User: What is the target, and how does the starting design sit on it?

Model: The target is 50S ribosomal protein L24 from an unclassified Gemmatimonadota bacterium: MADIGWARSRGNRAEGQGLRRGAWYRVVENPQKDYVVLDVHHVEIRIPKGDVEIRSERPNAWSVVREPHLVCPGCHARTVIPEGRKDAKCHECGRTYAIDWKDSG

The starting design is a 68-residue minibinder: NRMRRLIRGIIRFIREDARSRRERQRLLRNTVRFLRERFRRDPRRLREALRFLQRLAREQGWDFDINQ

Computed backbone of the complex, before any changes:
């Protein structure tokens, strides 16, 4: 079984292939090769495994993309949130998520 | 000046991150909302922050009005 997971850009190489900084993308295929296949807005993109961070669990918290900007784990919206908040509603998708101030993309 | 550094950083992020005029305008409006909350009890500082934000947006060539 291919591991299903979630991937986030490690830097400019992934972002040059269309990934947004800090955003998590669903892993569609994770073969025993040097790449993974991601769902980037309904387009399947092959990307080197070294260019992404992979997690097995669906992301469920805002992460820091560049203080004071955070990125929504659900819809990738960027927004400015005051320091010290523990959770926030995303005004784009309507969902509320906890904020992980220690997680930086 | 800490307020100016904050606003410069926000403008730099928007310049580098926004993918369209619509998204840029949304991020700028979110910034105005954030500044109004941050300086809610200091109208003089709020006016200064908003004028500075407007000036920097104009310097980028962005069609942005803090009252929209």
């Amino acid at each position: 079984m291919a591991d299903i997971g979630w991937a986030r850009s490690r830097g400019n190489r992934a972002e040059g292939q269309g990934l947004r900084r800090g955003a998590w993308y669903r892993v569609v295929e994770n073969p025993q090769k040097d790449y993974v296949v991601l769902d980037v807005h309904h387009v399947e993109i092959r990307i080197p495994k070294g260019d992404v961070e992979i997690r097995s669990e669906r992301p469920n918290a805002w992460s820091v993309v560049r203080e004071p900007h955070l990125v929504c784990p659900g819809c990738h919206a960027r927004t400015v949130i005051p320091e010290g908040r523990k959770d926030a509603k995303c005004h784009e998708c309507g969902r509320t998520y906890a904020i992980d101030w220690k997680d930086s993309g | 000046n800490r307020m100016r550094r904050l606003i410069r950083g926000i403008i730099r992020f928007i310049r580098e991150d926004a993918r369209s005029r619509r998204e840029r305008q949304r991020l700028l409006r979110n910034t105005v909302r954030f500044l109004r909350e941050r300086f809610r009890r200091d109208p003089r500082r709020l006016r200064e922050a908003l004028r500075f934000l407007q000036r920097l947006a104009r310097e980028q060539g962005w069609d942005f009005d803090i009252n929209q």

All structures and outcomes here are computed, and none is confirmed by experiment. On the binder's first helix, Phe13 lies against the target's Val65, Arg66, His69 and Arg78, while Glu16 and Asp17 pair with target arginines. On its second helix, Glu23, Arg26, Asn30 and Phe34 meet the target's Arg20, Glu92, Thr79 and Val80, respectively.

User: Does the R12A, F13A variant bind more tightly than the starting design?

Model: No, far less tightly, by prediction, with no reliable placement on the target. Removing Arg12 should ease repulsion from the target's Arg66, so losing Phe13's packing is the likelier cause, though the mutations come together.

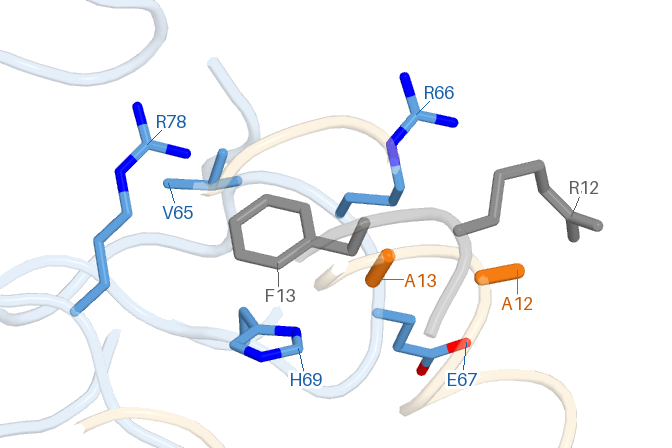
R12A and F13A near target Val65, Arg66, His69 and Arg78, with old side chains gray, new ones orange and target residues blue. Each close-up shows one of several predicted models, with close polar atoms joined by dashes; a bond that most other predictions lack is treated as absent in the text.

User: Is F13I with R26Q neutral for binding?

Model: No, it is predicted to be very detrimental, and the binder finds no clear position. Isoleucine lacks Phe13's flat ring, and glutamine lacks the charge Arg26 offers the target's Glu92. Either could matter.

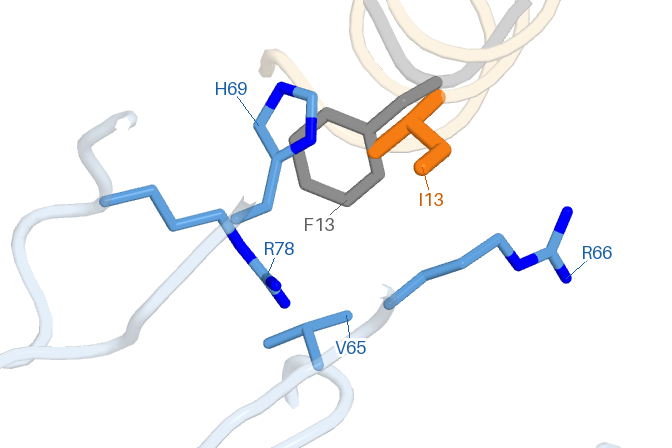
F13I beside target Val65, Arg66, His69 and Arg78.

User: How would you rate E23Y?

Model: Very harmful, most likely; no convincing complex forms. Glu23 makes a salt bridge with the target's Arg20, which a bulky, uncharged tyrosine cannot replace.

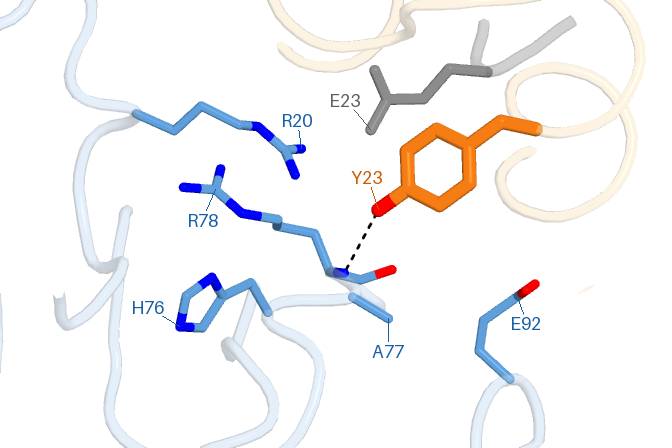
E23Y near target Arg20, Arg78 and Glu92.

User: Should F13V alone bind worse than the starting design?

Model: Yes, far worse in the prediction, with no settled binding mode. Valine is hydrophobic too, but probably too short to span the target surface from Val65 to Arg78.

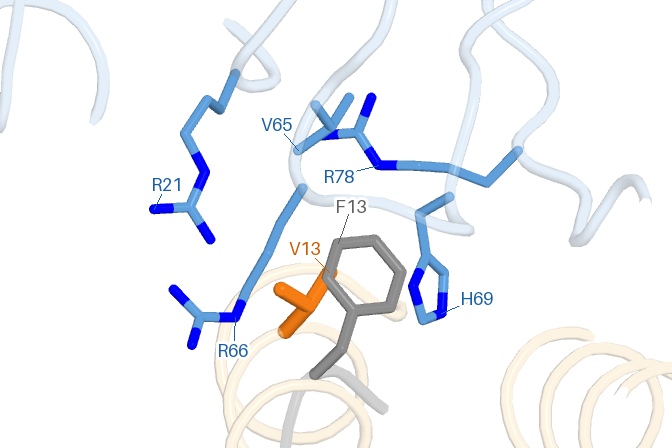
F13V beside target Val65, Arg66, His69 and Arg78.

User: Does the N30S variant bind more tightly?

Model: Yes, it is predicted to, and it becomes the best design so far. Asn30 hydrogen-bonds to the target's Thr79; Ser30 instead bonds to His69 and rests against Val80. The smaller side chain may let the second helix settle differently, as binder Phe34 now reaches target Pro68.

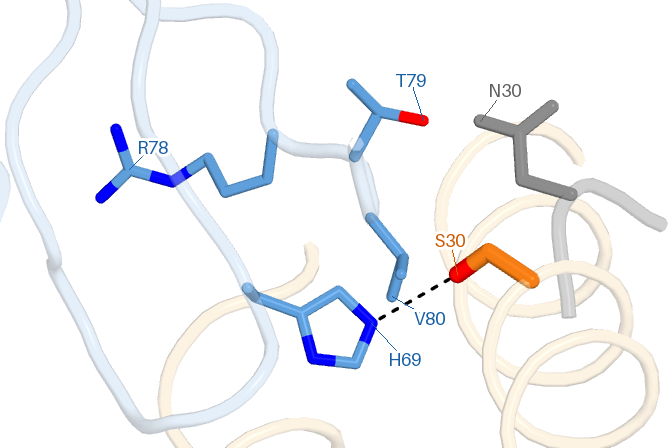
N30S among target His69, Arg78, Thr79 and Val80.

User: On that new background, is D17E with F34Y neutral?

Model: No, the modelled effect is detrimental. The longer Glu17 trades a salt bridge to the target's Arg20 for one to Arg21, and Tyr34 adds contact with Pro82. Binder Ser30 loses its bond to His69, so the pair may disturb the fit.

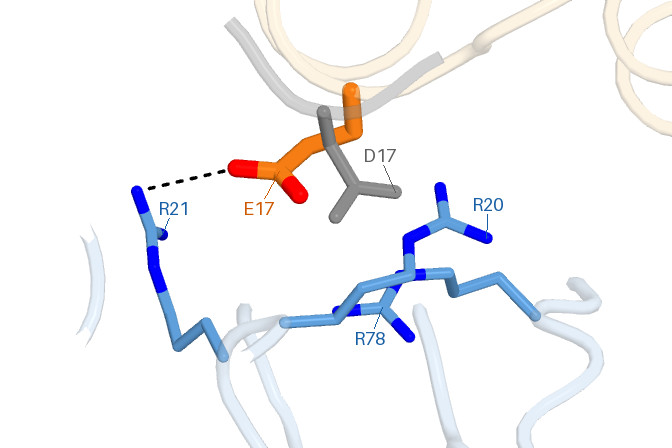
D17E near target Arg20, Arg21 and Arg78.

User: How do you rate R22N with T31V?

Model: Probably harmful. Neither residue at binder position 22 holds a steady contact, and position 31 merely grazes the target, at His69 before and Val80 after. The cost may be indirect, since Ser30 loses its hold on both.

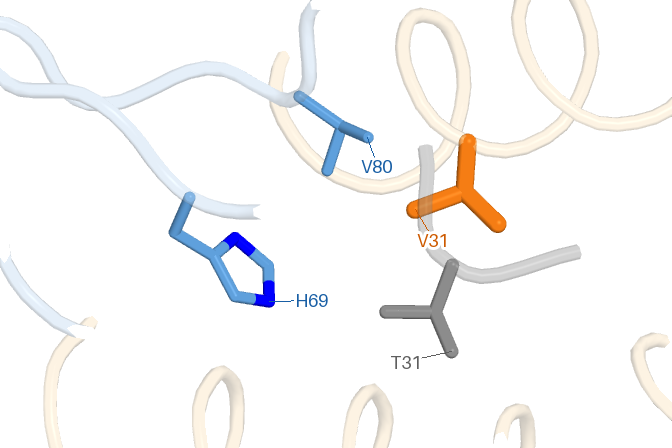
T31V near target His69 and Val80.

User: Should E23L with R26P bind worse than the best design so far?

Model: Yes, it is expected to be far worse, and its placement is uncertain. The salt bridges to target Arg20 and Glu92 are both removed, and proline may also distort the second helix.

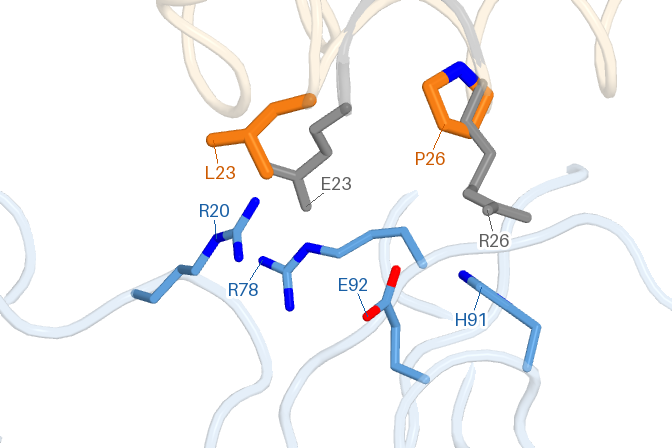
E23L and R26P, laid onto the earlier design's pose, near target Arg20, Arg78, His91 and Glu92.

User: With Ser30 in place, does F13V give tighter binding?

Model: No, far weaker binding is predicted, again without a dependable complex. Ser30 apparently cannot make up for the ring's packing against target Val65, Arg66 and His69.

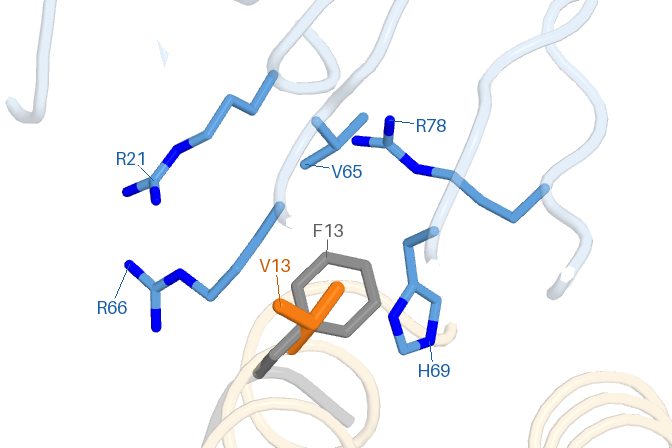
F13V near target Arg21, Val65, Arg66 and His69.

User: Is I10P with L27F neutral?

Model: No, it computes as very detrimental, leaving the binder without a clear position. Ile10 touches the target's Pro68, and Leu27 its Arg78. Proline could break the first helix, or phenylalanine could crowd the interface.

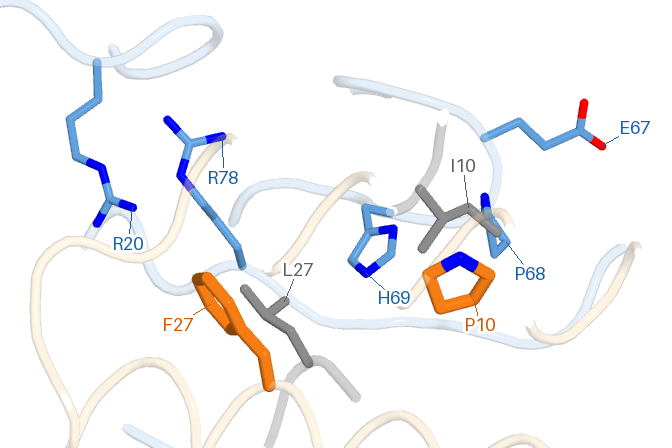
I10P and L27F near target Pro68, His69 and Arg78.

User: What is your rating of F13Y with F34I?

Model: Very harmful, most likely, with no credible docking. Tyrosine adds a hydroxyl where Phe13 meets target Val65, Arg66 and His69, while isoleucine reshapes the contact with Pro68 and Val80. Their effects cannot be separated.

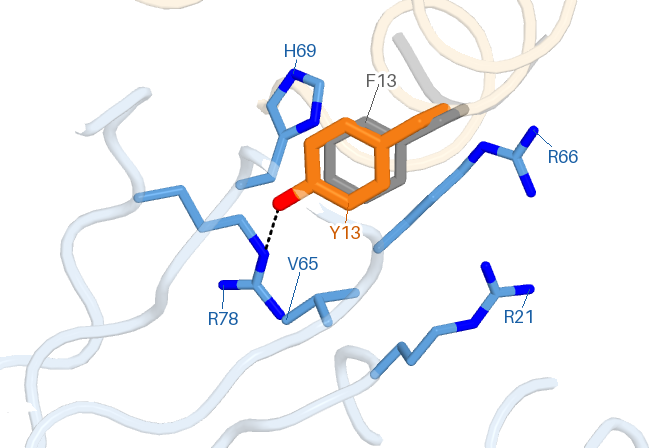
F13Y beside target Val65, Arg66 and His69.

User: Should R22T with S30F bind worse?

Model: Yes, worse by prediction. Binder position 22 still has no steady partner. Phe30 lies against target Thr79, Val80 and His91 but cannot make serine's hydrogen bond to His69, which suggests that bulk is a poor substitute.

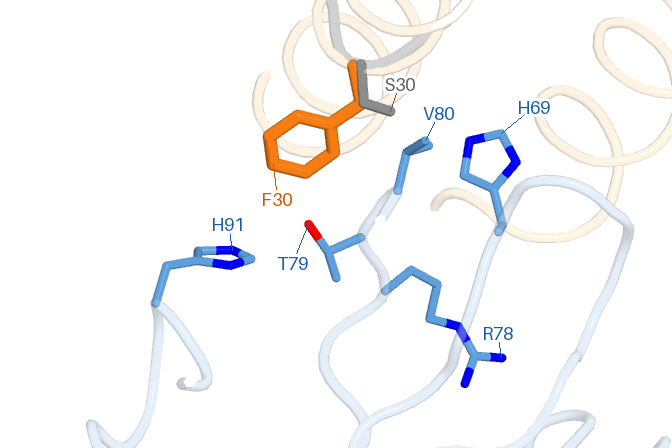
S30F among target His69, Thr79, Val80 and His91.

User: Does the R26H, F34M variant bind more tightly?

Model: Yes, much more tightly in the prediction, making it the best design so far. His26 gives up arginine's salt bridge to target Glu92 but both packs against and hydrogen-bonds to Thr79 and His91, while binder Arg22 takes over Glu92. Flexible Met34 keeps target Val80 and exchanges Pro68 for Pro82. Neither mutation can be credited alone.

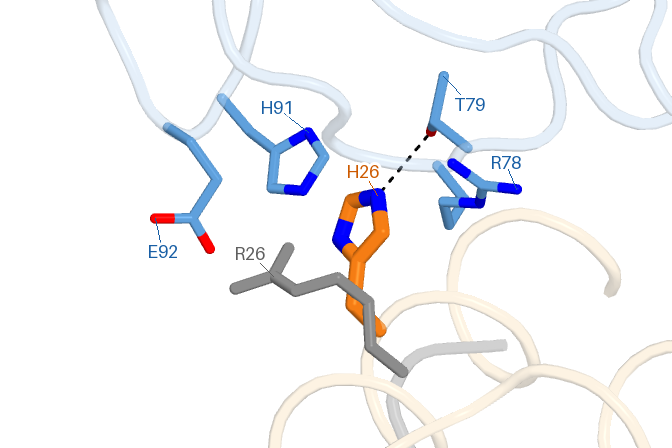
R26H near target Thr79, His91 and Glu92.

User: Added to that design, is Q60N neutral?

Model: Yes, it is predicted to be neutral and is not kept. Position 60 is on the binder's third helix, where neither amide makes lasting contact with the target.

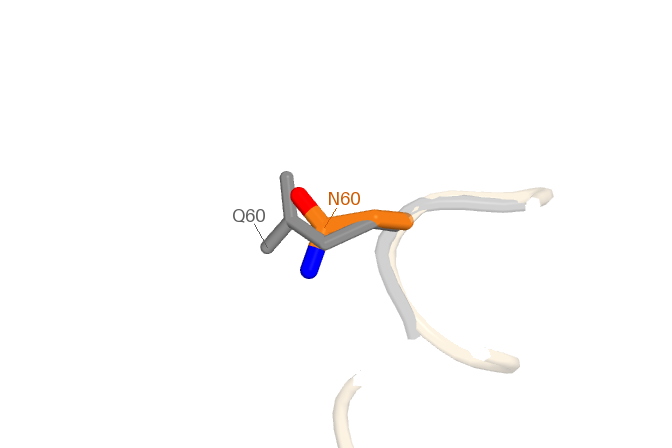
Q60N, with no target residue close enough to draw.

User: How would you rate D17Q with R19D?

Model: Very harmful, most likely. Asp19, in the binder's loop, turns repulsion from target Arg20 into a salt bridge. But neutral Gln17 loses aspartate's salt bridges to Arg20 and Arg78, and binder Glu23 switches from Arg20 to Arg78. The original arrangement of acids seems to matter more.

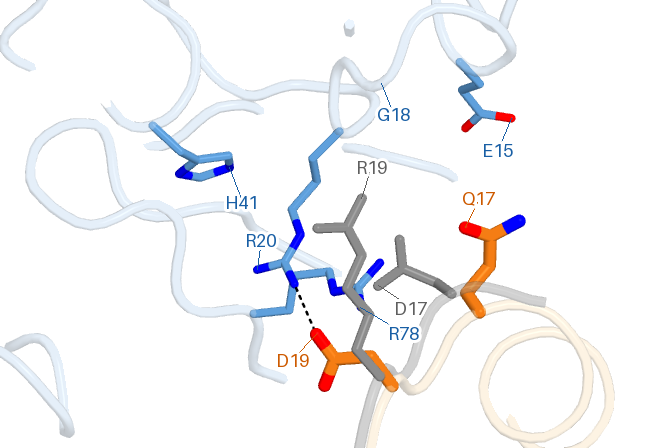
D17Q and R19D near target Gly18, Arg20, His41 and Arg78.

User: Should R21E bind worse?

Model: No, it is expected to bind about the same, so Arg21 stays in the binder. This second-helix position has no steady target contact with either charge.

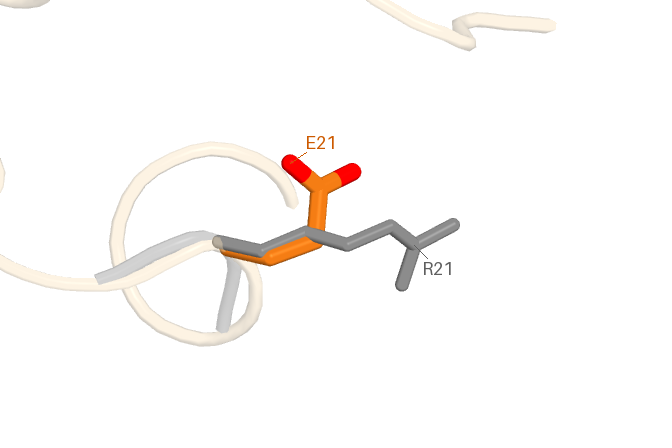
R21E, with no target residue within drawing range.

User: Does R22E with M34L bind more tightly?

Model: No, less tightly, as modelled. Glu22 loses the salt bridge to target Glu92 and now shares its charge. Leu34 keeps methionine's contacts and adds Pro68, but binder Glu37 loses its pairing with target Arg85. Either loss could contribute.

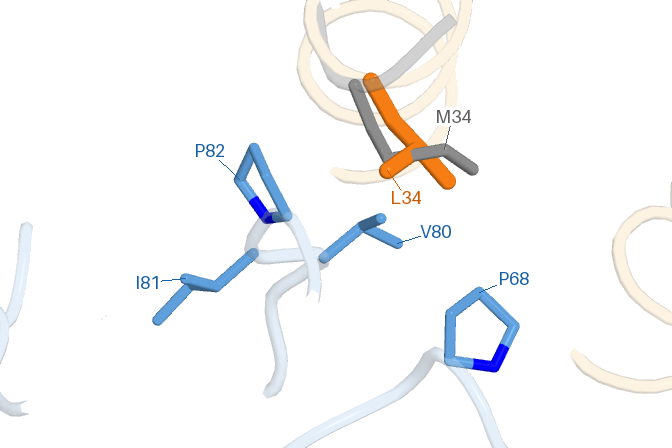
M34L beside target Pro68, Val80 and Pro82.

User: Is M34W neutral?

Model: No, it is predicted to be detrimental. Tryptophan keeps target Val80 but contacts Pro68 instead of Pro82. Its bulk may shift the binder, whose Ile10 and Glu16 lose touch with target His69 and Arg66, even as Leu27 and Thr31 reach His69.

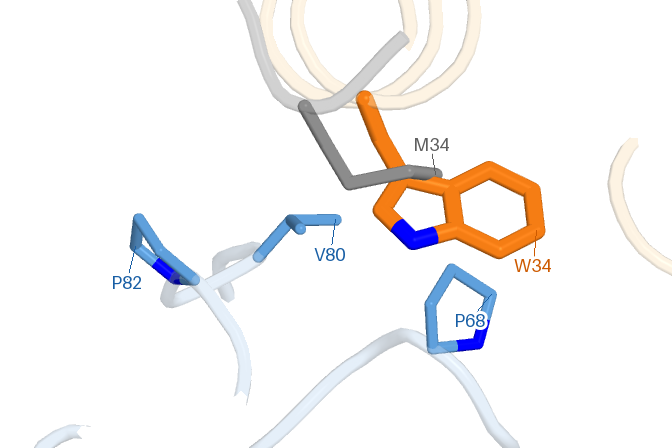
M34W beside target Pro68, Val80 and Pro82.

User: How do you rate H26I with S30L?

Model: Very harmful, most likely. His26 hydrogen-bonds to target Thr79 and His91, and Ser30, in this design, to the backbone of Val80. The hydrophobic replacements still touch the target but cannot make those bonds, which plausibly explains the drop.

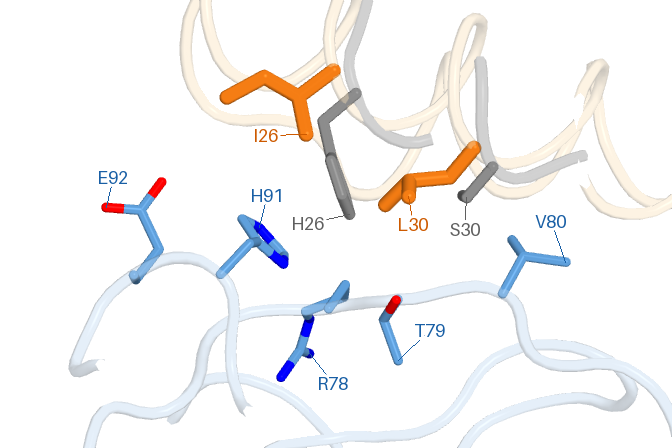
H26I and S30L near target Thr79, Val80 and His91.

User: Which design comes out best overall?

Model: The one carrying N30S, R26H and F34M, which has a confidently modelled interface and is predicted to bind far better than the start: NRMRRLIRGIIRFIREDARSRRERQHLLRSTVRMLRERFRRDPRRLREALRFLQRLAREQGWDFDINQ

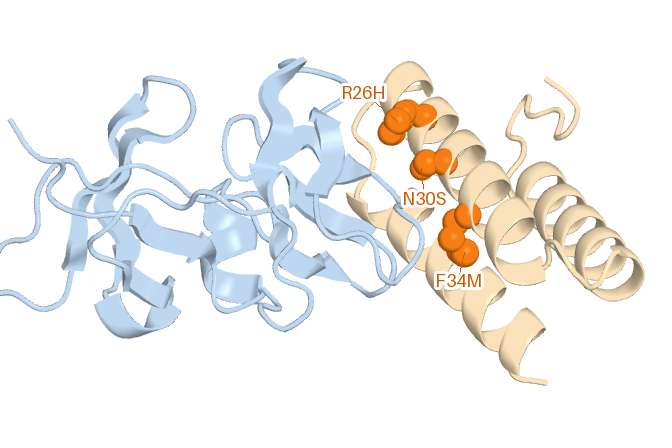
The final complex, with the target pale blue, the binder pale orange and side chains that differ from the start as orange spheres.

User: What does this target want from a binder?

Model: The predictions favor phenylalanine at binder position 13, against target Val65, Arg66 and His69, with Ile10 and Leu27 packing nearby. They favor acids at 16, 17 and 23 for the target's Arg66, Arg20 and Arg78, along with Arg22 and Glu37 opposite target Glu92 and Arg85.

Along the target's Thr79 to Pro82 stretch, the preferred set is hydrogen-bonding histidine at 26, small polar serine at 30 and flexible methionine at 34, though histidine and methionine are introduced only together.

The clearest things to avoid are valine at 13, tyrosine at 23 and tryptophan at 34. Paired mutations also argue, less firmly, against helix prolines, removing the charge at 17, and large hydrophobic residues at 30. Binder positions 21 and 60 appear tolerant of the changes tried.